# Nanobody design against glutamine amidotransferase-like class 1 domain-containing protein 1

Target, from Eucarida: MAKQSCLIVLSASSLGVSAPSFLQCYKLTQSAFNIEIATPEAAAAVFIDKDDQSTRWLNDIAAKKLLEPHSLSDIQGSQYSCVVIPHSPGASEDLATCEALGNILSQCLAEKKPVCAIGLGVCALLSAVKGNPQQWVFRDIALTGSSLAEVTATSYFASLPLIPGDAILDRAGIFSTGAPTSIHIVVNAGVVTGQNPQSTLSAVQNMILLANQRQSKSK

Starting nanobody, numbered sequentially rather than by an antibody scheme: QVQLVESGGGSVQAGGSLRLSCAASGSTSKLYAMGWFRQAPGKEREGVAALIVKIGLLNYANSVKGRFTVSLDNAKNTVYLQMNSLKPEDTALYYCAAATKPIRYRILPEDFNYWGQGTQVTVSA

Predicted complex (target, then binder):
């Protein structure tokens, strides 16, 4: 059988995307899926927190033309088996207000396809308002993401447009975190969220398990 | 270009209420955020409340949280500021503002690029 596709959604905001979190998301999913990358308007992602490993890896996949994004506005959620949003401060800025992404996420949730978001990547889920902010599609789903303590410790805190826990709770969502830097994931209704980059492995592995279970049932 | 016109200011005694209106016209489909600011005599202009328009996310300054409410009438492109339990400390010139680029969580005037003329609110002891 042909491999199904996984969509990795990246922010194109200057606030950036965590390179180590993106690398982990990509490597964990590429063995099970064909990977496609998308950004708002196909703009190039800005990577932060780069180390030697992620720098070399980014250069390698860019040279292979595997880092060229699709535009989110050219995508339908029906094309993918799952969606992954790595840890990204930029997600709070451009993904949170991206209508095209909101439509993709709403469609994935309706089709019971796994959605995985890490850290500040969880802000991307805020986009799924179905044209009406009072009808946020994740309102009854337990989530995690970057804690206030973790966000306030960053160099970019003063530049963030929103705080994920506050934004989720203000619209009657369900949000939990453990201690800063502790591994903490939440799995609920086909949505897998991880608190921080340290949680990426556990979150993505759980998402892959859900996607595999769904594929087995549809046979 | 966006034009903003405030109305609804006035005088009221402490404990009273006022509702400010801000009508937006022009190229309003490109707005990221709308907000309310105020400036008391001898003080700097400070953020009161902000709304990220596309997702309906509201943020309030701590000094007004629980007392002030922002709402949006999309059909009229009008943002309202309902001010309840007014205190003498709320006396200020109130401005409506709009932004076409992302704003910071802290409601800062330099993030907003369109401004109304201001409407005076005076709260007597």
């Amino acid at each position: 059988m042909a491999k199904q596709s996984c969509l990795i959604v990246l922010s194109a905001s200057s606030l950036g995307v965590s390179a180590p979190s993106f690398l982990q998301c990509y490597k964990l999913t590429q063995s099970a899926f064909n990977i496609e990358i998308a950004t708002p308007e196909a703009a190039a992602a800005v990577f932060i927190d780069k180390d030697d490993q992620s720098t070399r890896w980014l250069n390698d996949i860019a040279a292979k033309k595997l880092l060229e994004p699709h535009s989110l506005s050219d995508i339908q959620g029906s094309q993918y088996s799952c969606v992954v949003i790595p840890h990204s401060p930029g997600a709070s800025e451009d993904l949170a207000t991206c209508e095209a992404l909101g439509n993709i996420l709403s469609q994935c949730l309706a089709e019971k396809k796994p959605v995985c978001a890490i850290g500040l990547g969880v802000c991307a889920l805020l986009s799924a308002v179905k044209g009406n902010p009072q009808q946020w599609v994740f309102r009854d789903i337990a989530l995690t993401g970057s804690s206030l303590a973790e966000v306030t410790a960053t160099s970019y805190f003063a530049s963030l447009p929103l705080i994920p826990g506050d934004a989720i709770l203000d619209r009657a969502g369900i949000f939990s975190t453990g201690a800063p830097t502790s591994i903490h994931i939440v799995v609920n209704a086909g949505v897998v969220t991880g608190q921080n980059p340290q949680s990426t492995l556990s979150a993505v592995q759980n998402m892959i398990l859900l996607a595999n279970q769904r594929q087995s049932k549809s046979k | 270009q966006v034009q903003l016109v405030e109305s609804g200011g006035g005088s009221v005694q402490a404990g009273g209420s006022l509702r400010l209106s801000c009508a937006a016209s022009g190229s309003t489909s490109k707005l990221y955020a709308m907000g309310w600011f105020r400036q008391a005599p001898g003080k700097e202009r400070e953020g009161v409340a902000a709304l990220i328009v596309k997702i309906g996310l509201l943020n309030y300054a701590n000094s007004v949280k629980g007392r002030f409410t922002v709402s949006l009438d999309n059909a009229k492109n009008t943002v309202y500021l309902q001010m309840n339990s007014l205190k003498p400390e709320d006396t200020a010139l109130y401005y409506c503002a709009a932004a076409t680029k992302p704003i910071r969580y802290r409601i800062l005037p330099e993030d907003f690029n369109y401004w109304g003329q201001g409407t005076q609110v005076t709260v007597s002891a």

All structures and binding effects described here were predicted by computation, and none was measured.

## The CDR2 and CDR3 contacts

Step 1 mutated the binder's isoleucine 55 to threonine and isoleucine 103 to valine. Ile55, in CDR2, lay against target Thr97 and hydrogen-bonded through its backbone to target Arg171, while Ile103, in CDR3, only grazed target Pro161. The variant was expected to be a much weaker binder than its parent, the starting design. It could not be placed reliably on the target. Both mutations removed nonpolar surface, but either could have been responsible.

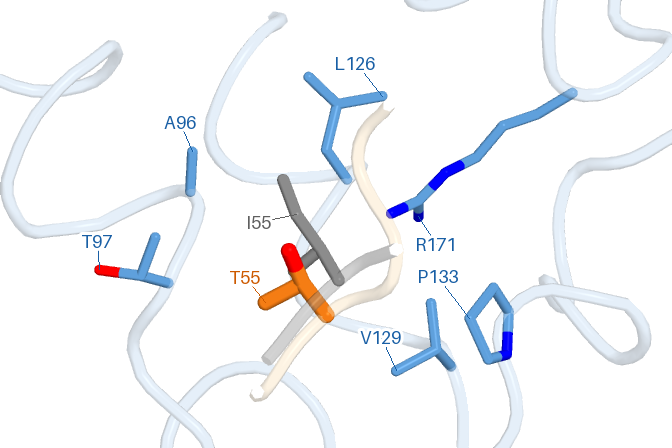
Isoleucine 55 to threonine near target Ala96, Thr97 and Arg171, with the old side chain gray, the new one orange and target residues blue. Throughout, dashed lines are the polar contacts of just the one model drawn; the text follows the consensus of the predictions, so the two can differ.

Step 2 changed leucine 57 to isoleucine and tyrosine 105 to phenylalanine. Leu57 had rested on target Leu162 and Ala167. Tyr105 had touched target Ile163, hydrogen-bonded to target Asp166 and made a backbone-to-backbone hydrogen bond with target Leu160. This design was expected to be a stronger binder and became the parent.

Phe105 gave up the Asp166 bond, kept the backbone bond and settled against target Phe157, Leu160 and Ile163. Ile57 retained only Ala167, and binder Ile55 gained target Ala96. A ring without a hydroxyl plausibly suited the hydrophobic patch better, although neither mutation was tested alone.

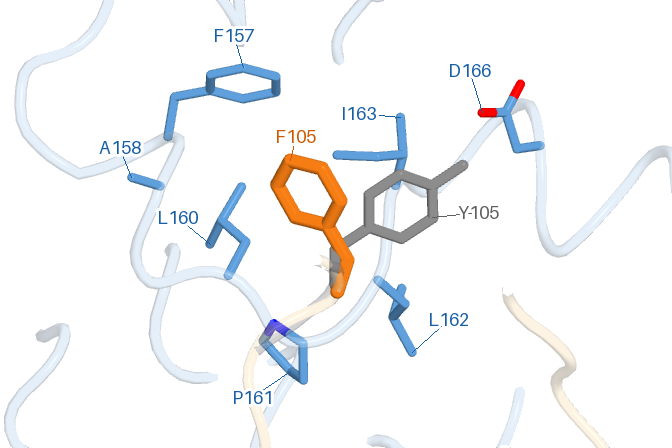
Tyrosine 105 to phenylalanine among target Phe157, Leu160, Ile163 and Asp166.

## CDR2 beside target Thr97

In step 3, isoleucine 55 to threonine was paired with arginine 104 to asparagine. Ile55 now sat against target Ala96, Thr97 and Leu126, and Arg104 lay along target Ala158 and Ser159. A much weaker binder was expected, and no dependable pose emerged. Threonine had featured in both setbacks, suggesting that a small polar group served this largely nonpolar site poorly.

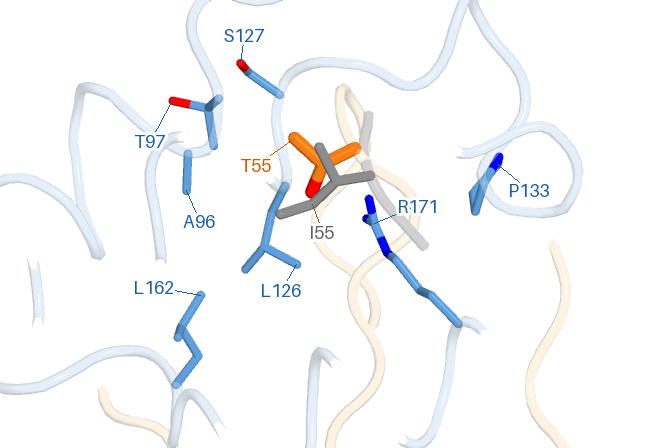
Isoleucine 55 to threonine beside target Ala96, Thr97, Leu126 and Arg171.

Step 4 took lysine 54 to threonine and isoleucine 55 to phenylalanine. Lys54 had only brushed target Thr97, Val129 and Pro133, next to Ile55's site on Ala96, Thr97 and Leu126. The pair was expected to make a far weaker binder, and its placement was uncertain. If position 55 was the cause, hydrophobicity alone was insufficient and shape mattered too.

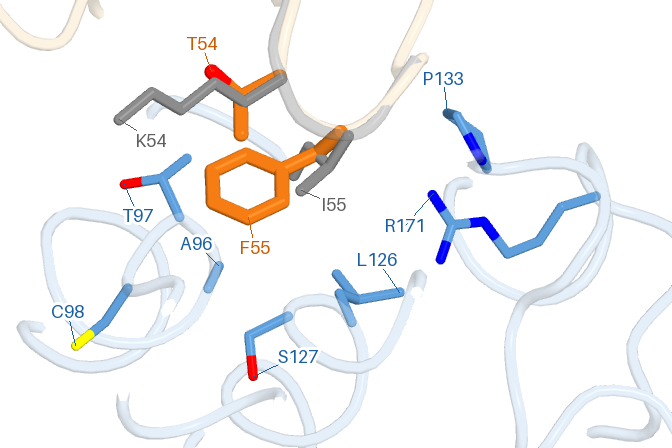
Isoleucine 55 to phenylalanine and lysine 54 to threonine, overlaid on the parent's pose near target Ala96, Thr97 and Leu126.

Step 5 combined lysine 54 to arginine with isoleucine 103 to leucine, at positions in light contact with the target's Thr97 region and Pro161, respectively. The result was expected to be a much weaker binder. With no trustworthy pose, the contacts could not explain why such conservative mutations cost so much.

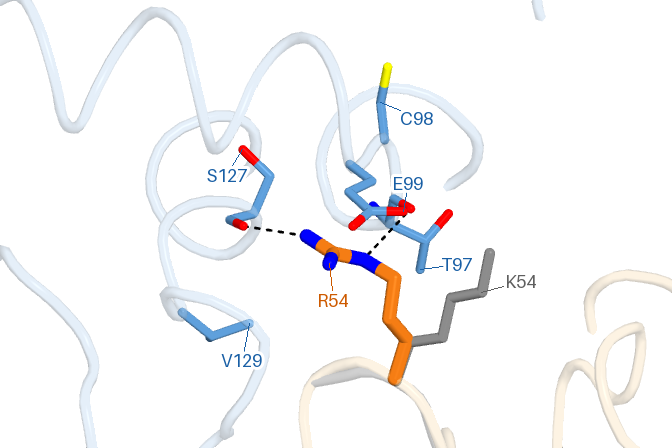
Lysine 54 to arginine near target Thr97, Glu99 and Ser127.

## CDR3 along target Phe157 to Ile163

Step 6 mutated isoleucine 103 to tryptophan and phenylalanine 105 to leucine. Ile103 skimmed target Pro161, whereas Phe105 covered target Phe157, Leu160 and Ile163. This variant was expected to be a far weaker binder and had no convincing bound position. Added bulk at 103 or the missing ring at 105 may have disturbed the loop.

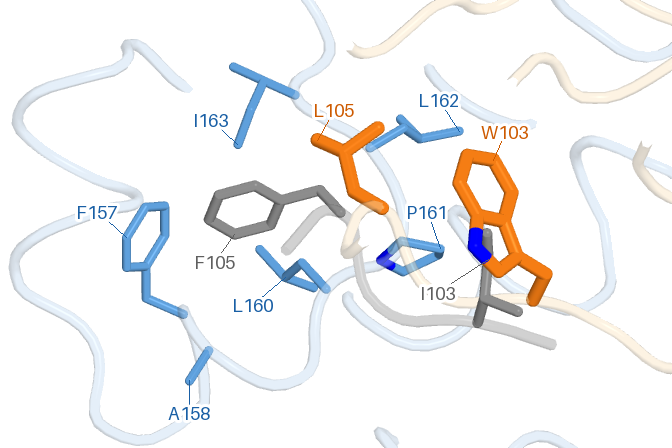
Phenylalanine 105 to leucine and isoleucine 103 to tryptophan near target Phe157, Leu160, Pro161 and Ile163.

Step 7 changed arginine 104 to phenylalanine and phenylalanine 105 to serine, replacing the side chains on target Ala158 and Ser159 and on the neighboring hydrophobic patch. The expectation was a much weaker binder. The complex could not be modelled reliably; serine probably left the patch uncovered, and a ring one position earlier did not appear to compensate.

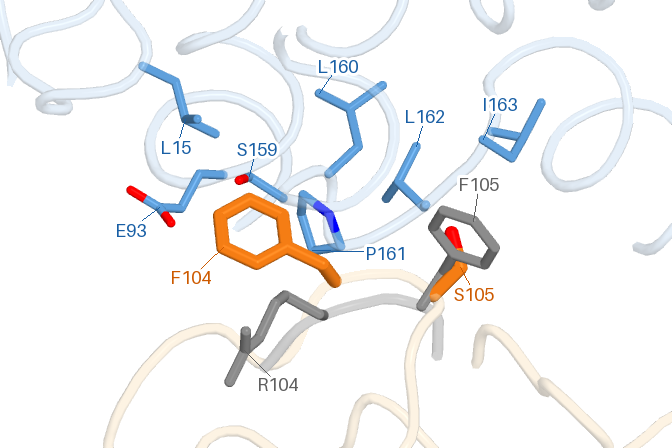
Phenylalanine 105 to serine and arginine 104 to phenylalanine, overlaid on the parent's pose near target Ser159, Leu160 and Ile163.

Step 8 introduced isoleucine 103 to leucine, beside target Pro161, and phenylalanine 105 to leucine, on the target's Phe157 patch. It was expected to yield a much weaker binder. Leu103 skimmed target Ser159, Leu160 and Pro161. Leu105 kept the backbone bond and touched target Phe157, Pro161, Leu162 and Ile163, but no longer rested on Leu160. These contacts did not obviously explain so large a drop.

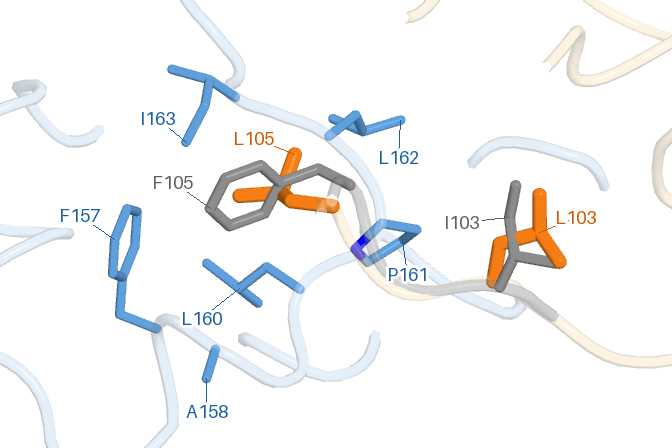
Phenylalanine 105 to leucine and isoleucine 103 to leucine near target Phe157, Leu160, Pro161 and Ile163.

## Around target Thr97 and Asp170

Step 9 mutated lysine 54 to arginine and leucine 58 to histidine. Lys54 had been loosely associated with target Thr97, Val129 and Pro133, and Leu58 with target Asp170. Together the mutations were expected to give a stronger binder, which became the new parent.

Arg54 hydrogen-bonded to the backbone of target Thr97 and Ser127 and lay against Thr97 and Glu99. His58 pressed against target Asp170 and hydrogen-bonded to it through both backbone and side chain, while binder Ile57 gained target Arg171. Hydrogen-bond donors suit backbone carbonyls and a carboxylate, so either mutation could have helped. Arginine's presence here also made Leu103 the likelier cause of the loss in step 5.

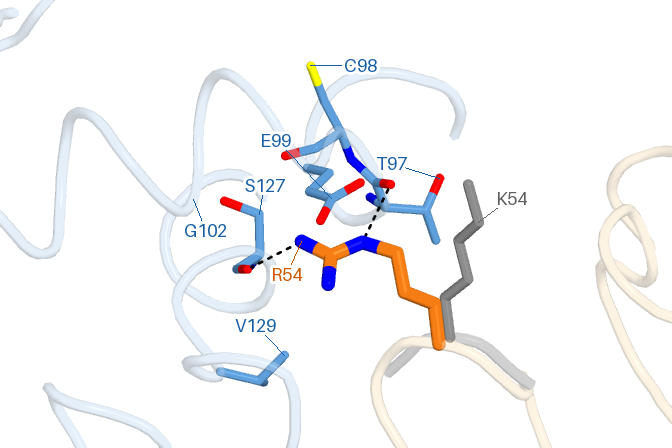
Lysine 54 to arginine beside target Thr97, Glu99 and Ser127.

Step 10 changed tyrosine 32 to arginine and isoleucine 55 to leucine. Tyr32, in CDR1, leaned on target Thr97, which Ile55 also touched along with Ala96 and Leu126. The variant was expected to be a far weaker binder, and its pose was unresolved. Losing the aromatic ring or isoleucine's branching near the backbone could have spoiled the fit around Thr97.

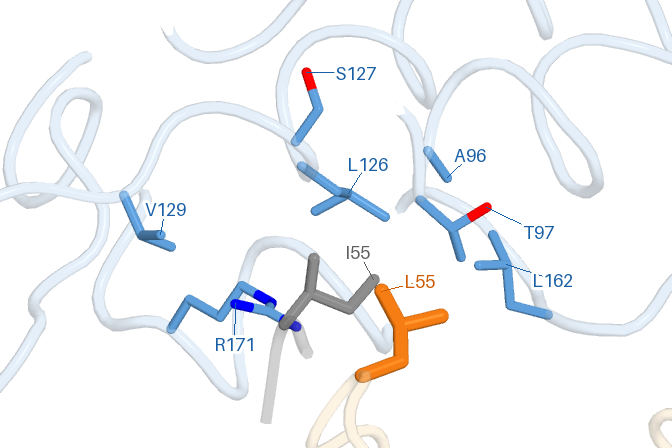
Isoleucine 55 to leucine near target Ala96, Thr97 and Leu126.

In step 11, tyrosine 32 to valine accompanied isoleucine 103 to tryptophan, altering the contact with target Thr97 and the slight one with target Pro161. A much weaker binder was expected, again without a credible pose. Every variant altered at 103 had fared badly, hinting that Ile103 supported the loop's shape, though it was never mutated alone.

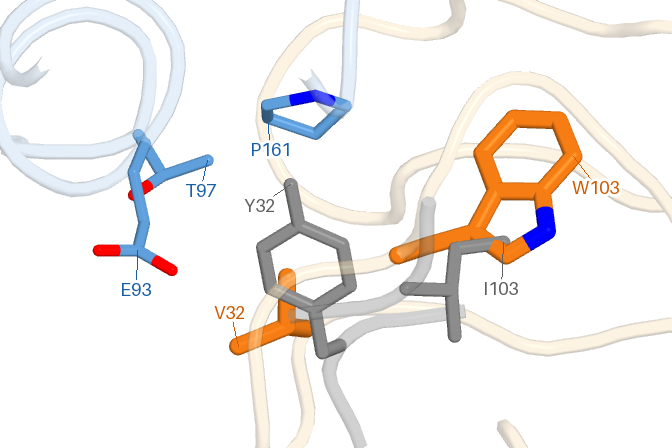
Tyrosine 32 to valine and isoleucine 103 to tryptophan, with target Glu93, Thr97 and Pro161.

## Binder position 104 and CDR2

Step 12 mutated histidine 58 to asparagine and arginine 104 to asparagine. His58 had been bonded to target Asp170, and Arg104 rested on target Ser159. This design was expected to be a much weaker binder. Asn58 barely reached Asp170, and Asn104 only skirted target Ala158 through Pro161. Binder Asn59 gained a hydrogen bond to the target's Pro161 backbone and binder Arg106 met target Ala158, but these apparently could not replace the lost contacts.

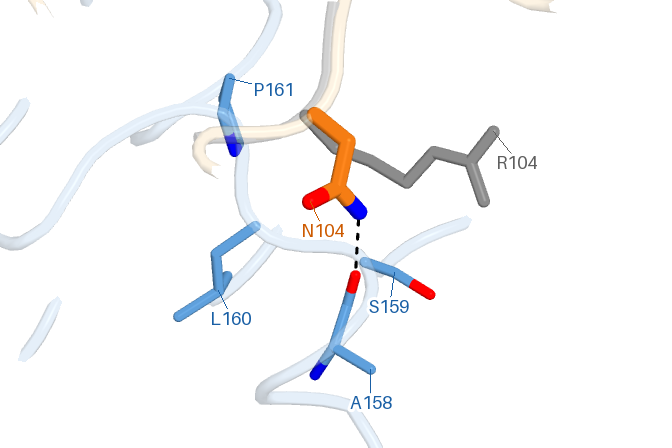
Arginine 104 to asparagine along target Ala158, Ser159, Leu160 and Pro161.

Step 13 took arginine 54 to alanine and arginine 104 to leucine. The first had bonded to the backbone of target Thr97 and Ser127, and the second lay on target Ser159. Their replacement was expected to leave a far weaker binder. No reliable pose was found, perhaps because both sites lost long, charged side chains at once.

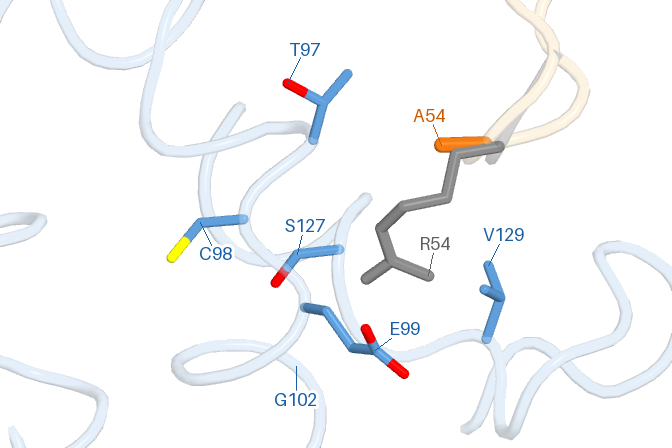
Arginine 54 to alanine, overlaid on the parent's pose near target Thr97, Glu99 and Ser127.

Step 14 changed histidine 58 to arginine, at target Asp170, and arginine 104 to tryptophan, at target Ser159. The variant was expected to be a much weaker binder.

Locally, Arg58 formed a salt bridge with Asp170, and Trp104 hydrogen-bonded to the backbone of target Phe157 and Ala158. Binder Ile52 and Ile57 also gained target Leu162, and Phe105 gained target Pro161. However, binder Tyr32, Ile55 and Phe105 lost their packing against target Thr97, Leu126 and Leu160, respectively. The larger side chains may have shifted the nanobody, trading established packing for new bonds.

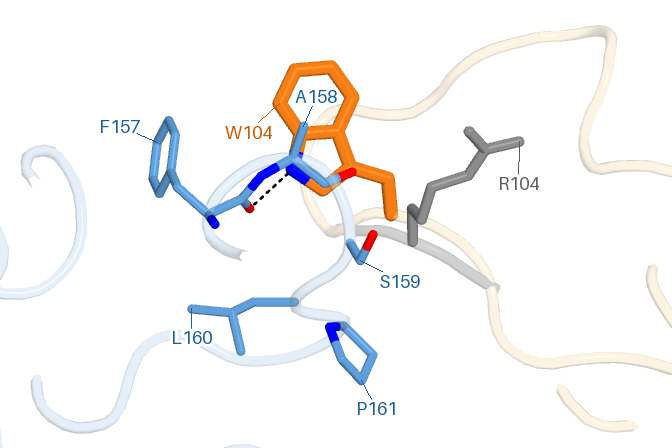
Arginine 104 to tryptophan beside target Phe157, Ala158 and Ser159.

Step 15 paired glycine 56 to aspartate with arginine 104 to asparagine. Gly56 had lain at the fringe of target Pro133, Asp170 and Arg171, and Arg104 on target Ser159. A weaker binder was expected. Asp56 touched Pro133, while Asn104 and binder Arg106 hydrogen-bonded to the target's Ala158 backbone. Added negative charge near Asp170 or the lost arginine may have outweighed these gains. The drop was smaller than in step 12, which also carried Asn104, suggesting that His58 mattered.

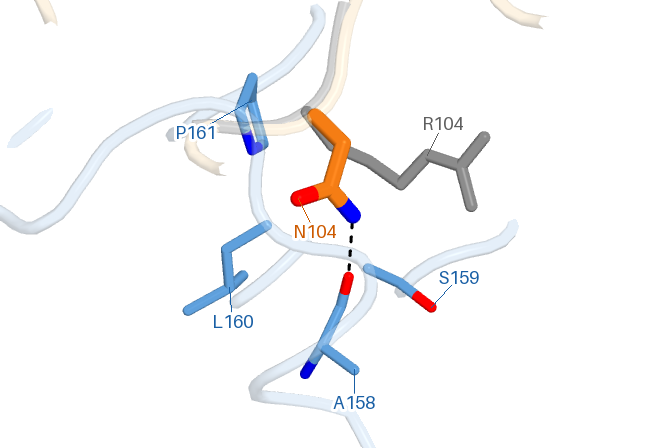
Arginine 104 to asparagine near target Ala158 and Ser159.

## Binder position 54 and the hydrophobic contacts

Step 16 mutated arginine 54 to tyrosine and phenylalanine 105 to aspartate. Arg54 had reached target Thr97, Glu99 and Ser127, and Phe105 had covered target Phe157, Leu160 and Ile163. The outcome was expected to be a far weaker binder, with no secure placement. Burying a carboxylate against that hydrophobic patch would probably be costly, whatever tyrosine contributed.

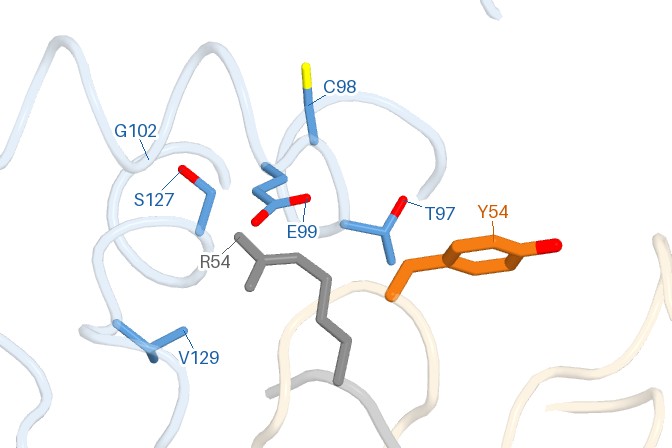
Arginine 54 to tyrosine near target Thr97, Glu99 and Ser127.

Step 17 changed arginine 54 to leucine and isoleucine 57 to valine. Arg54 had bonded to the target's Thr97 and Ser127 backbone, and Ile57 rested on target Ala167 and Arg171. The variant was expected to be about as strong a binder as the parent, which was retained. Leu54 kept only the packing against Thr97, Val57 added target Leu162, and binder Ile55 lost target Ala96. Either arginine's hydrogen bonds were dispensable or valine offset their loss.

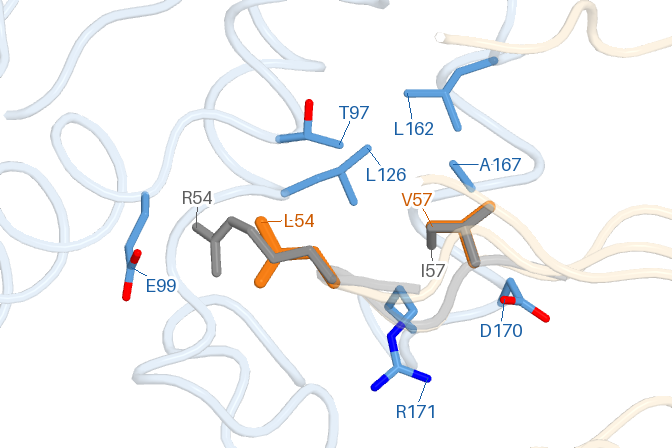
Arginine 54 to leucine and isoleucine 57 to valine, with target Thr97, Glu99, Leu162, Ala167 and Arg171.

## The interface as a whole

The best design came from step 9 and carried Arg54, Ile57, His58 and Phe105. It had a confidently modelled interface and was expected to be a much stronger binder than the starting nanobody.

Its sequence: QVQLVESGGGSVQAGGSLRLSCAASGSTSKLYAMGWFRQAPGKEREGVAALIVRIGIHNYANSVKGRFTVSLDNAKNTVYLQMNSLKPEDTALYYCAAATKPIRFRILPEDFNYWGQGTQVTVSA

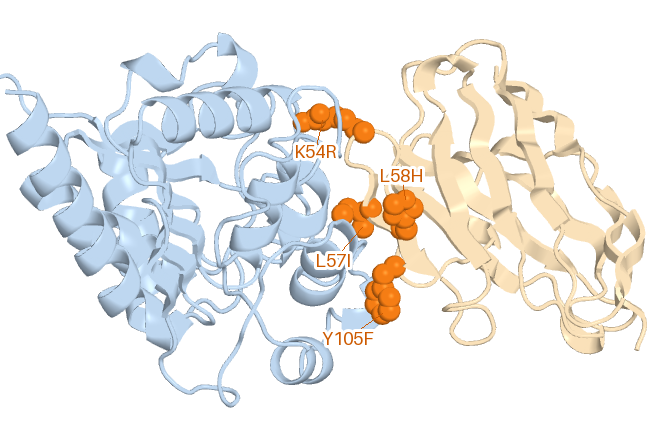
The final complex, with the target pale blue, the binder pale orange and side chains that differ from the start as orange spheres.

Because mutations came in pairs, each positional preference remained an inference. The predictions favored two hydrophobic anchors on the binder: Phe105 on target Phe157, Leu160 and Ile163, and Ile55 on target Ala96, Thr97 and Leu126. Each also supplied a backbone hydrogen bond, to target Leu160 and Arg171 respectively.

Around these, the predictions favored binder His58 bonded to target Asp170, a branched aliphatic residue at 57 against target Ala167, and Arg54 reaching the target's Thr97 and Ser127 backbone, although leucine at 54 was tolerated alongside Val57. Binder Tyr32, Pro102 and Arg104 completed the interface at target Thr97, Glu93 and Ser159.

The predictions argued against small or charged residues at binder position 105, aspartate at 56, and replacing Tyr32, Ile55, Arg104 or even the lightly touching Ile103. They also disfavored new polar bonds made at the expense of the anchors' packing.